# Side-chain changes in a nanobody against an actinomycete acyl-CoA dehydrogenase

The target was an acyl-CoA dehydrogenase from Actinomycetes, possibly a single domain of it.

Target sequence: MVSMPRSARLAAWASAWLNGSGSLDDVLTRVCGDDEPHDVVDVPGTDGTVSLVAALPALRDAGVSSFRVVLPAPGDPTGLGGPADLNADAVDAGETVLAVGAGDTAYALVPDIQAFGPPGDQGHFVTWRCREAIRPPAGPSLSEAEQELSSNLREAGSALAKLDVAAWRPEVATLLEEVRSSRVAEPLPRGFPARAQLVAARSIRLMAVADFALTDDGGAVSASAAESRRALLTPLERAARHALVAACNALEE

Starting nanobody, numbered sequentially along the chain: QVQLQESGGGLVQAGGSLRLSCTYSGQILIIVVMGWFRQAPGKERETVATIRNSLGYTQYADAVKGRFTISRDNAKDTVYLEMNSLKPEDTAVYYCASGVRTKKGKPTENWGQGTQVTVSS

Predicted structure:
Amino acid sequence: MVSMPRSARLAAWASAWLNGSGSLDDVLTRVCGDDEPHDVVDVPGTDGTVSLVAALPALRDAGVSSFRVVLPAPGDPTGLGGPADLNADAVDAGETVLAVGAGDTAYALVPDIQAFGPPGDQGHFVTWRCREAIRPPAGPSLSEAEQELSSNLREAGSALAKLDVAAWRPEVATLLEEVRSSRVAEPLPRGFPARAQLVAARSIRLMAVADFALTDDGGAVSASAAESRRALLTPLERAARHALVAACNALEE
Amino acid sequence: QVQLQESGGGLVQAGGSLRLSCTYSGQILIIVVMGWFRQAPGKERETVATIRNSLGYTQYADAVKGRFTISRDNAKDTVYLEMNSLKPEDTAVYYCASGVRTKKGKPTENWGQGTQVTVSS
Repeated sequence: MVSMPRSARLAAWASAWLNGSGSLDDVLTRVCGDDEPHDVVDVPGTDGTVSLVAALPALRDAGVSSFRVVLPAPGDPTGLGGPADLNADAVDAGETVLAVGAGDTAYALVPDIQAFGPPGDQGHFVTWRCREAIRPPAGPSLSEAEQELSSNLREAGSALAKLDVAAWRPEVATLLEEVRSSRVAEPLPRGFPARAQLVAARSIRLMAVADFALTDDGGAVSASAAESRRALLTPLERAARHALVAACNALEE
Repeated sequence: QVQLQESGGGLVQAGGSLRLSCTYSGQILIIVVMGWFRQAPGKERETVATIRNSLGYTQYADAVKGRFTISRDNAKDTVYLEMNSLKPEDTAVYYCASGVRTKKGKPTENWGQGTQVTVSS
């Protein structure tokens, strides 16, 4: 089961905290989930390592007024502003949080996620590394991102109708159809708009479907079939990431 | 790949003390968590103690609380396990381990070769 990325949870719940609709205890519970308690390092105004409940007020005291998520990938740095070494680390992690304020005030929280423990009893340990960032331009609005996602779903649906989907992964066609018609859980904090909740739930499911479908263990009929699947699913996965980002950043709008 | 080298094991009488050392080296991976595990013959490997780089949080198995202490010296790239009031049931091979950054691909185990601790009555 693919869950919402840790940076998406942090951006959403920290935003709810900033606007008074959620608590710092909610941040701890919802961001950490089944992880060991998260650490944060290099937060301005703090010494060494602190917890999330200490980090967020310290960032606010440093001028932060908004939290955003970025879900970058190789070849898709959308949402990153720099510097280049920070961008490379964020792409390597596949996610980051940006904490921004007035003027040029910007920080990134890049997670370092490690598994540890004996087989069958592993835990996850997350350290958020706070670094000065260059403020990126605003990303697409929730409405723009939803339109892009809907367009990519329609194109994928048309392409699947032309392909013999039962020959490679019949589960993918079923899962995609369920995303198009499904009812929505509420993956975001209570203070988020209903439209953001819907977009986030669809995006999370689509990212899971894409990950499942793109993790081919060699069941493809041919290299040409595998490449056709990749060409179909890569734009859909990208649109889903961008839509999840827009949904998680909706309190800024 | 991180290389881990344990030392300090041996034979000791019940009530005695030992200090295990784990020195890490190799390709640089920022290590967030390290720990000690042990495996007695015919049993599964179990957690003994863990330490996090950041807040210095330590955790101990119930069986060793109050007797064992894990600590870290970052200047020497070394993690220690101080074992006091040793009991025959502490007899095991003790392994050092480090966290593995989660990425796509097969996980690589980050375990040392182990050091034997034998506690005689």

All structures and outcomes below were predicted by a model rather than measured, and real binding may differ.

## 1. V33T/S98A

Introducing V33T/S98A gave a decline in predicted binding from the starting nanobody, which remained the baseline. Binder V33 in CDR1 had rested against target F116 and F125, while S98 in CDR3 had only grazed F116. The changed binder could not be placed reliably. A polar hydroxyl beside two aromatic rings may have been unfavorable, although the two changes were not separated.

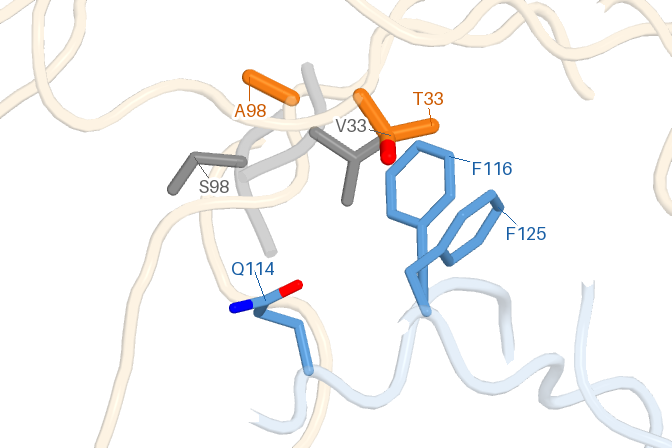
V33T/S98A near target Q114, F116 and F125, with old side chains in gray, new ones in orange and target residues in blue. The close-ups each come from a single predicted structure, whose polar contacts are dashed; the text follows the consensus of the predictions, so the two can differ.

## 2. I30E/N53G

Following I30E/N53G, the binder was predicted to bind more strongly. In CDR1, I30 had made only glancing contact with target D112 and Q114, whereas E30 formed a salt bridge with target R129. Binder position 53 in CDR2 had no stable contact before or after. The pose shifted, bringing binder P107 onto target Q114 and binder E109 onto target F116 and G117, while some earlier packing was lost. The charge pair plausibly helped, though glycine may also have relaxed CDR2. This design became the baseline.

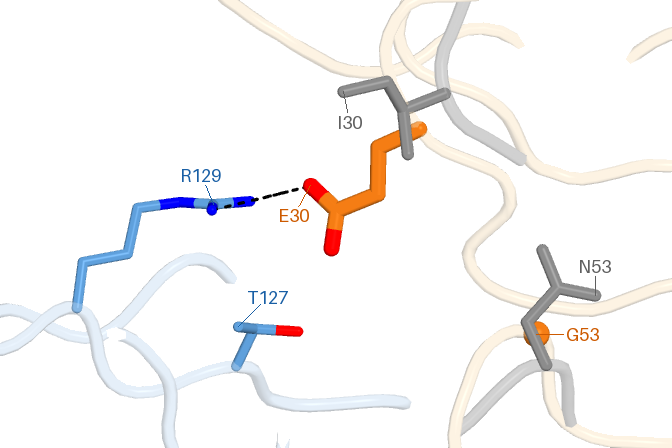
I30E/N53G near target T127 and R129, with the old binder superimposed on the new pose.

## 3. R52M/S54V

R52M/S54V left the modelled hold on the target far looser than the baseline's, and was dropped. Binder R52 in CDR2 had formed a salt bridge with target D39, hydrogen-bonded to the P37 backbone and lain against F125. Binder S54 had touched target T49. No dependable pose emerged afterward. Both replacements were nonpolar, which may have suited this polar, acidic patch poorly.

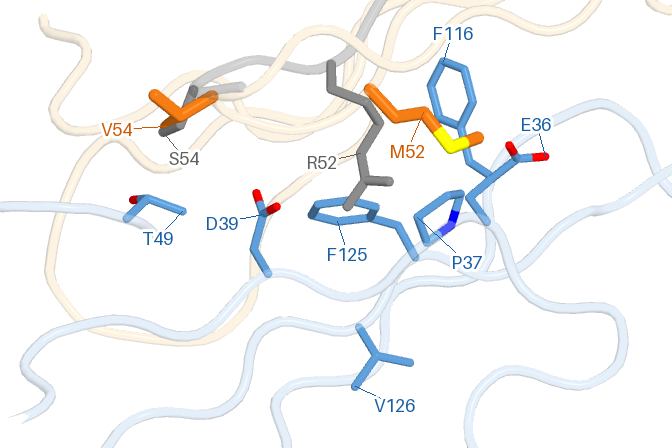
R52M/S54V with target E36, P37, D39, T49 and F125.

## 4. V32L/V33A

Per the model, binding after V32L/V33A moved sharply downward, and the baseline was kept. Binder V32 had contacted target Q114, and V33 had bridged target F116 and F125. With one side chain enlarged and its neighbor shortened, the binder's position became uncertain. The fit of CDR1 may have been disturbed, but neither change could be singled out.

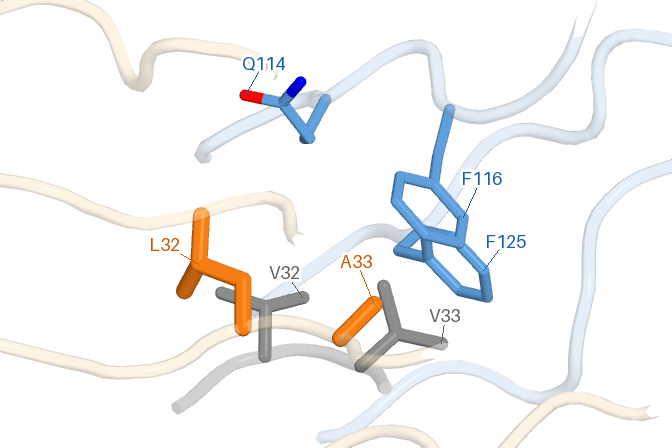
V32L/V33A beside target Q114, F116 and F125.

## 5. R52F/S54V

It seemed that R52F/S54V left predicted affinity much lower, so the pair was discarded. No trustworthy pose was obtained. Phenylalanine could in principle stack on target F125, but could not reproduce arginine's polar bonds to target P37 and D39. Because design 3 also carried S54V, the valine was an equally possible cause of both losses.

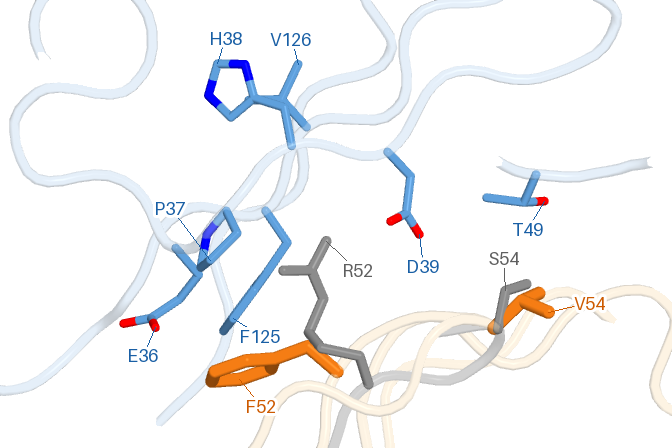
R52F/S54V with target E36, P37, D39, T49 and F125.

## 6. V33A/G99K

Introducing V33A/G99K brought an improvement in predicted binding. Binder G99 in CDR3 had scarcely reached the target, whereas K99 hydrogen-bonded to target Q114 and the A115 backbone and lay against F116. Binder A33 retained target F116 but lost F125. Elsewhere, binder T47 gained a hydrogen bond to the target D121 backbone, and binder R52 a salt bridge with target E36.

Lysine offers a hydrocarbon stem for an aromatic ring and an amine for nearby oxygens, making it the likelier contributor. The smaller A33 may have made room for it. Both changes entered the baseline.

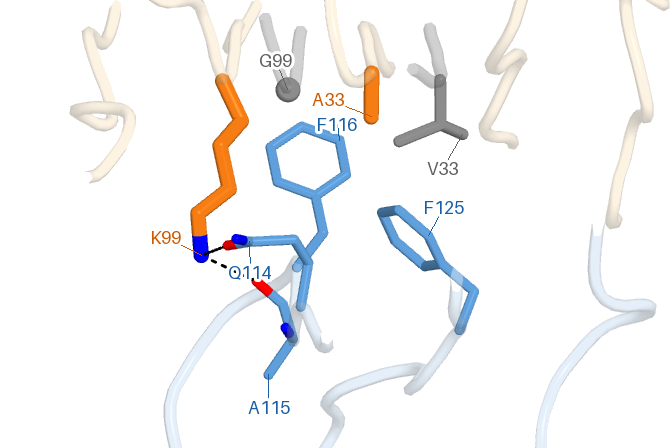
V33A/G99K with target Q114, A115, F116 and F125.

## 7. R52M/L55D

Following R52M/L55D, the binder was expected to bind about as strongly as before, and the baseline stood. M52 kept contact with target F125 but gave up the polar bonds to E36 and P37. Binder L55 had rested on target T49, whereas D55 sat near the like-charged target D39. A new hydrogen bond from binder S54 to D39 may have compensated. Tolerance of M52 here cast suspicion on S54V in design 3, although the baselines differed.

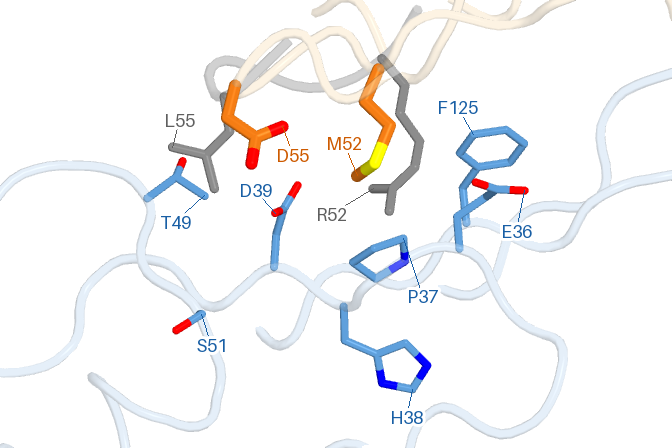
R52M/L55D with target E36, P37, D39, T49 and F125.

## 8. V32P/Y57S

V32P/Y57S left the computed grip on the target much looser and was not retained. Binder V32 had lain against target Q114 and F125, and Y57 in CDR2 against target E36 and P37. The new complex could not be modelled with confidence. Proline may have distorted the CDR1 backbone, or serine may have been too short to replace the tyrosine ring.

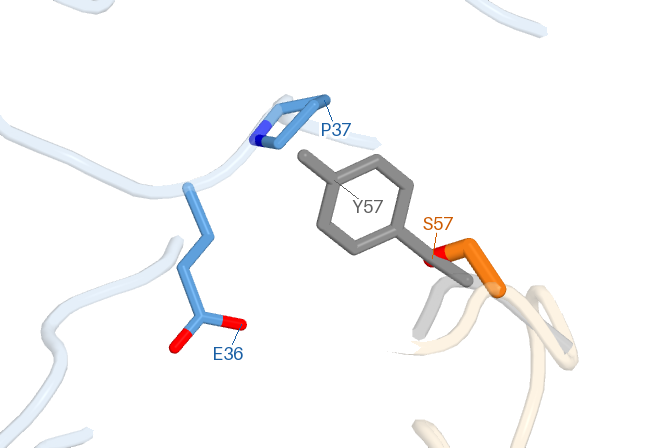
Y57S near target E36 and P37, with the variant superimposed on the earlier design's pose.

## 9. G35N/Y57M

According to the model, binding after G35N/Y57M fell far below the baseline, which stayed in place. Binder G35 had brushed target F116, and the variant had no well-defined pose. Adding a side chain there may have crowded the ring. Alternatively, as in design 8, removing the aromatic binder residue beside target E36 and P37 may have been costly.

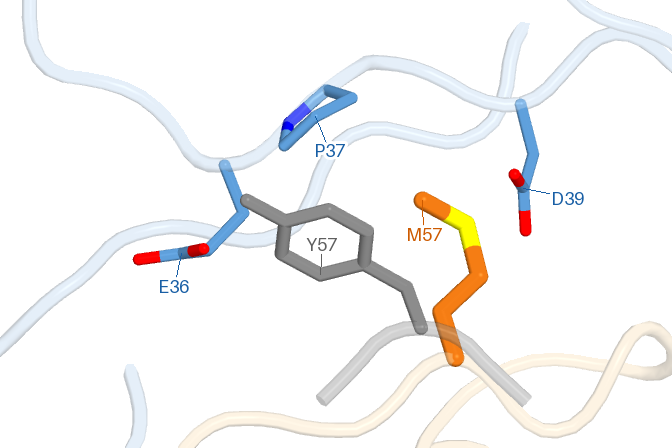
Y57M with target E36, P37 and D39.

## 10. M34L/Y57H

M34L/Y57H appeared to leave predicted affinity higher. Binder H57 exchanged tyrosine's packing against target E36 and P37 for a hydrogen bond to target D39. Binder position 34 only skimmed target F116 as either residue. The contacts pointed to histidine, a compact ring able to donate a hydrogen bond to a carboxylate, although an internal effect of L34 could not be excluded. Both changes were carried into the baseline.

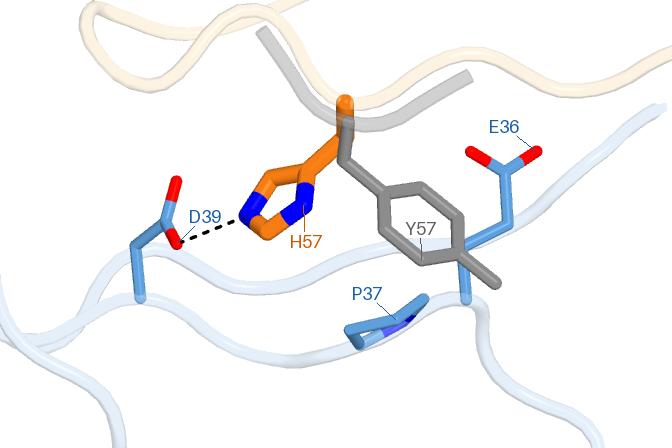
Y57H with target E36, P37 and D39.

## 11. Q59E/K99W

Introducing Q59E/K99W produced a large decline in predicted binding, and neither change was kept. Binder Q59 had contacted target E36, and K99 had bonded to the target A115 backbone while lying against F116. No reliable pose remained. Glutamate may have been repelled by E36, and the rigid, bulky tryptophan may not have fitted where the flexible lysine had.

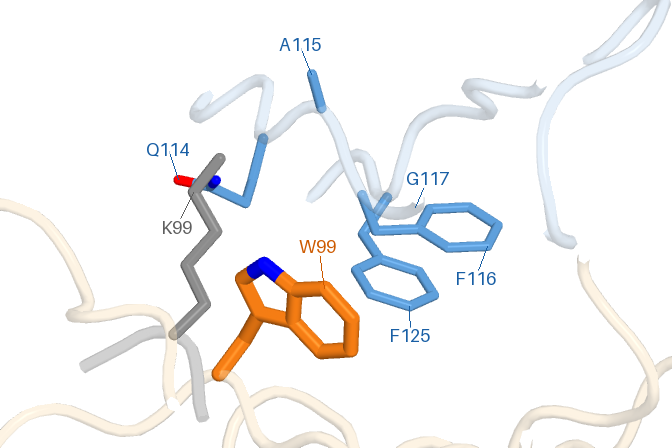
K99W with target Q114, A115, F116, G117 and F125.

## 12. R52N/A97E

Following R52N/A97E, the binder was predicted to bind more weakly, and the design was set aside. N52 kept target F125 and hydrogen-bonded to D39, but lost arginine's bonds to target E36 and P37. In CDR3, E97 contacted target F116 as A97 had. Since arginine had been replaceable in design 7, the cost of placing a carboxylate against that nonpolar ring was a plausible explanation.

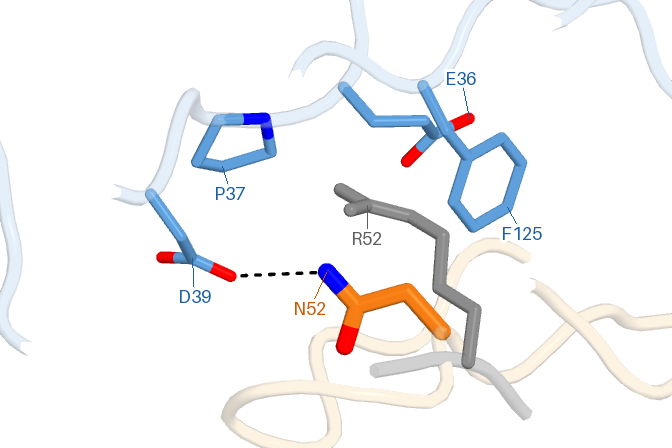
R52N with target E36, P37, D39 and F125.

## 13. L55T/A97P

L55T/A97P loosened the modelled hold relative to the baseline, which was retained. Binder L55 had packed against target T49, whereas the shorter T55 hardly reached T49 or D39. P97 still met target F116, but binder R52 lost its salt bridge with target E36. Reduced packing or proline strain at the base of CDR3 could each have contributed.

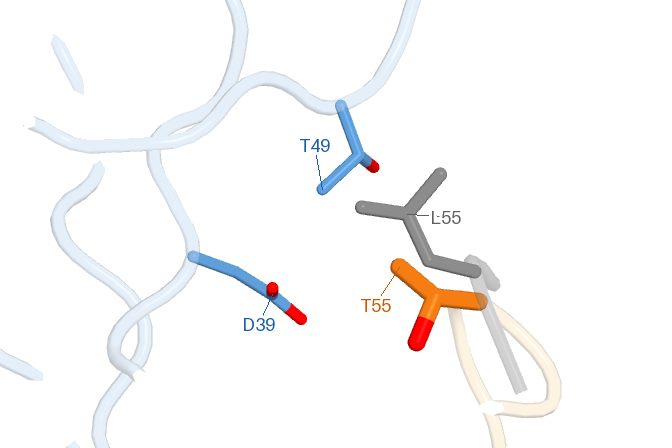
L55T with target D39 and T49.

## 14. A97L/S98R

Per the model, binding after A97L/S98R moved steeply downward, and the pair was rejected. Local contacts did not explain this, since binder L97 still lay against target F116 and R98, like serine, only grazed it. Farther away, binder T47, R52 and S54 lost polar bonds to target D121, E36 and T49, respectively, although other contacts formed. The added bulk may have altered how the binder sat.

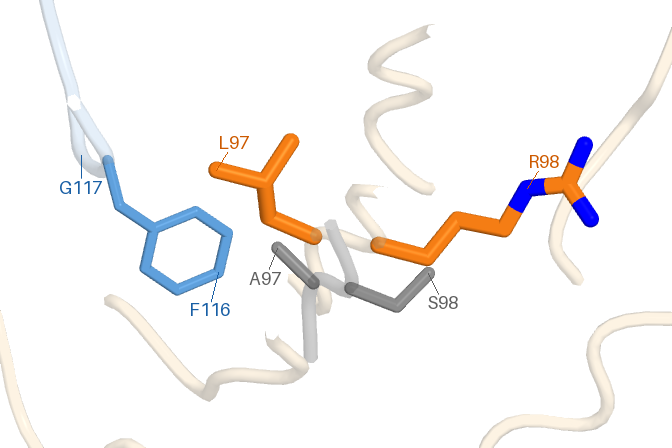
A97L/S98R with target F116 and G117.

## 15. S98V/R101W

It seemed that S98V/R101W left computed affinity lower, so the baseline was unchanged. Binder R101 in CDR3 had formed a salt bridge with target D112 despite lying near the positive target R129. W101 packed against and hydrogen-bonded to D112, but could not pair with its charge. V98 remained marginal to target F116. The salt bridge may have outweighed the nearby repulsion, though every design that replaced binder S98 had also lost ground.

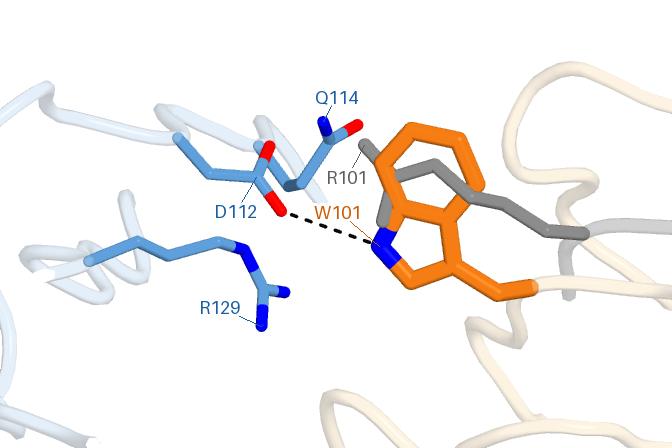
R101W with target D112, Q114 and R129.

## 16. R52E/E109T

Introducing R52E/E109T gave essentially no shift in predicted binding, and the changes were not adopted. Binder E52 lost arginine's bonds to target E36 and P37 and approached the like-charged D39, which also lost its hydrogen bond from binder H57. However, E52 still touched target F125, and T109 preserved the contact with target F116. Added packing by binder A33, S54 and L55 may have offset the charge reversal.

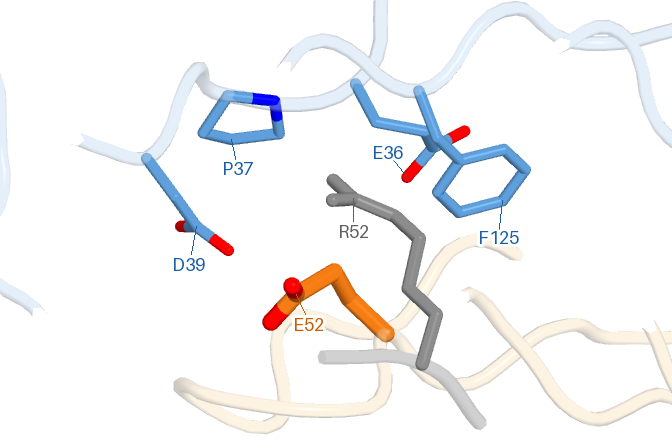
R52E with target E36, P37, D39 and F125.

## 17. E30Y/T50L

Following E30Y/T50L, the binder was expected to bind far more weakly, and the design was dropped. Binder E30 had paired with target R129 despite the nearby acidic D112, and T50 in CDR2 had contacted target F116. The variant could not be positioned with confidence. Tyrosine removed the complementary charge, and leucine may have crowded F116, but their effects were not separable.

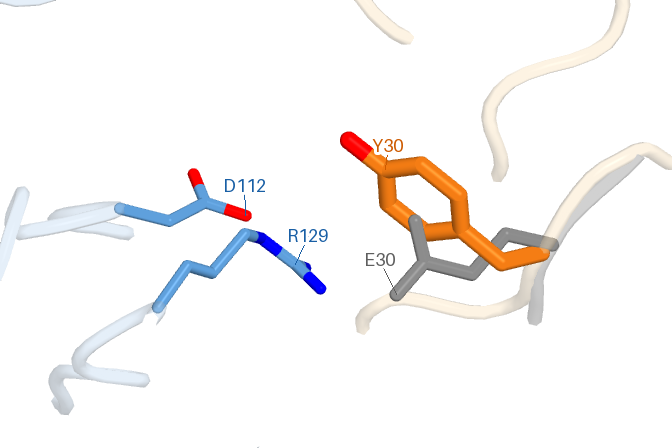
E30Y near target D112 and R129, with the variant superimposed on the earlier design's pose.

## Final design and target preferences

Design 10 was the best overall. It carried I30E/V33A/M34L/N53G/Y57H/G99K, had a confidently modelled interface, and was predicted to bind far better than the starting nanobody.

Final sequence: QVQLQESGGGLVQAGGSLRLSCTYSGQILEIVALGWFRQAPGKERETVATIRGSLGHTQYADAVKGRFTISRDNAKDTVYLEMNSLKPEDTAVYYCASKVRTKKGKPTENWGQGTQVTVSS

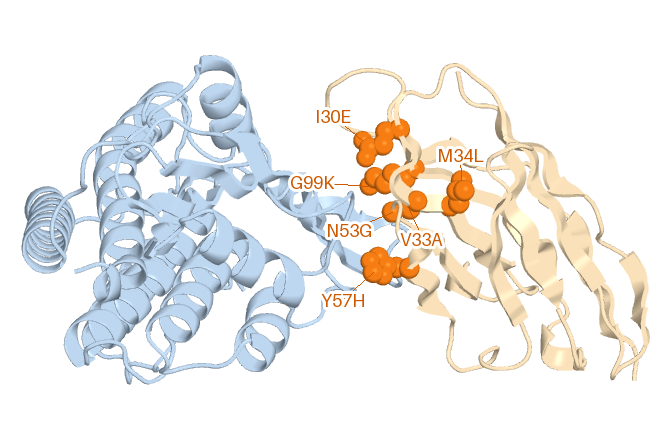
The whole final complex, with the target in pale blue, the binder in pale orange and side chains that differ from the start as orange spheres.

The predictions favored a close fit around target F116, supplied by binder A33, F37, T50, A97, K99 and E109, with binder V32 and R52 covering target F125. Framework residues R45 and T47 extended the interface to target P118 and D121. Around this center, the favored binder side chains were polar: an acid at 30 for target R129, histidine at 57 for target D39, lysine at 99 for the target A115 backbone, and arginine at 101 for target D112. Binder position 52 tolerated neutral and acidic residues in two designs that retained S54 and the contact with target F125.

The predictions disfavored designs with larger residues at binder positions 35, 50 or 97, leucine or proline at 32, valine at 54, an acid at 59, replacements for S98, or tryptophan at 99 or 101. Because all changes were made in pairs, each single-position preference remained an inference.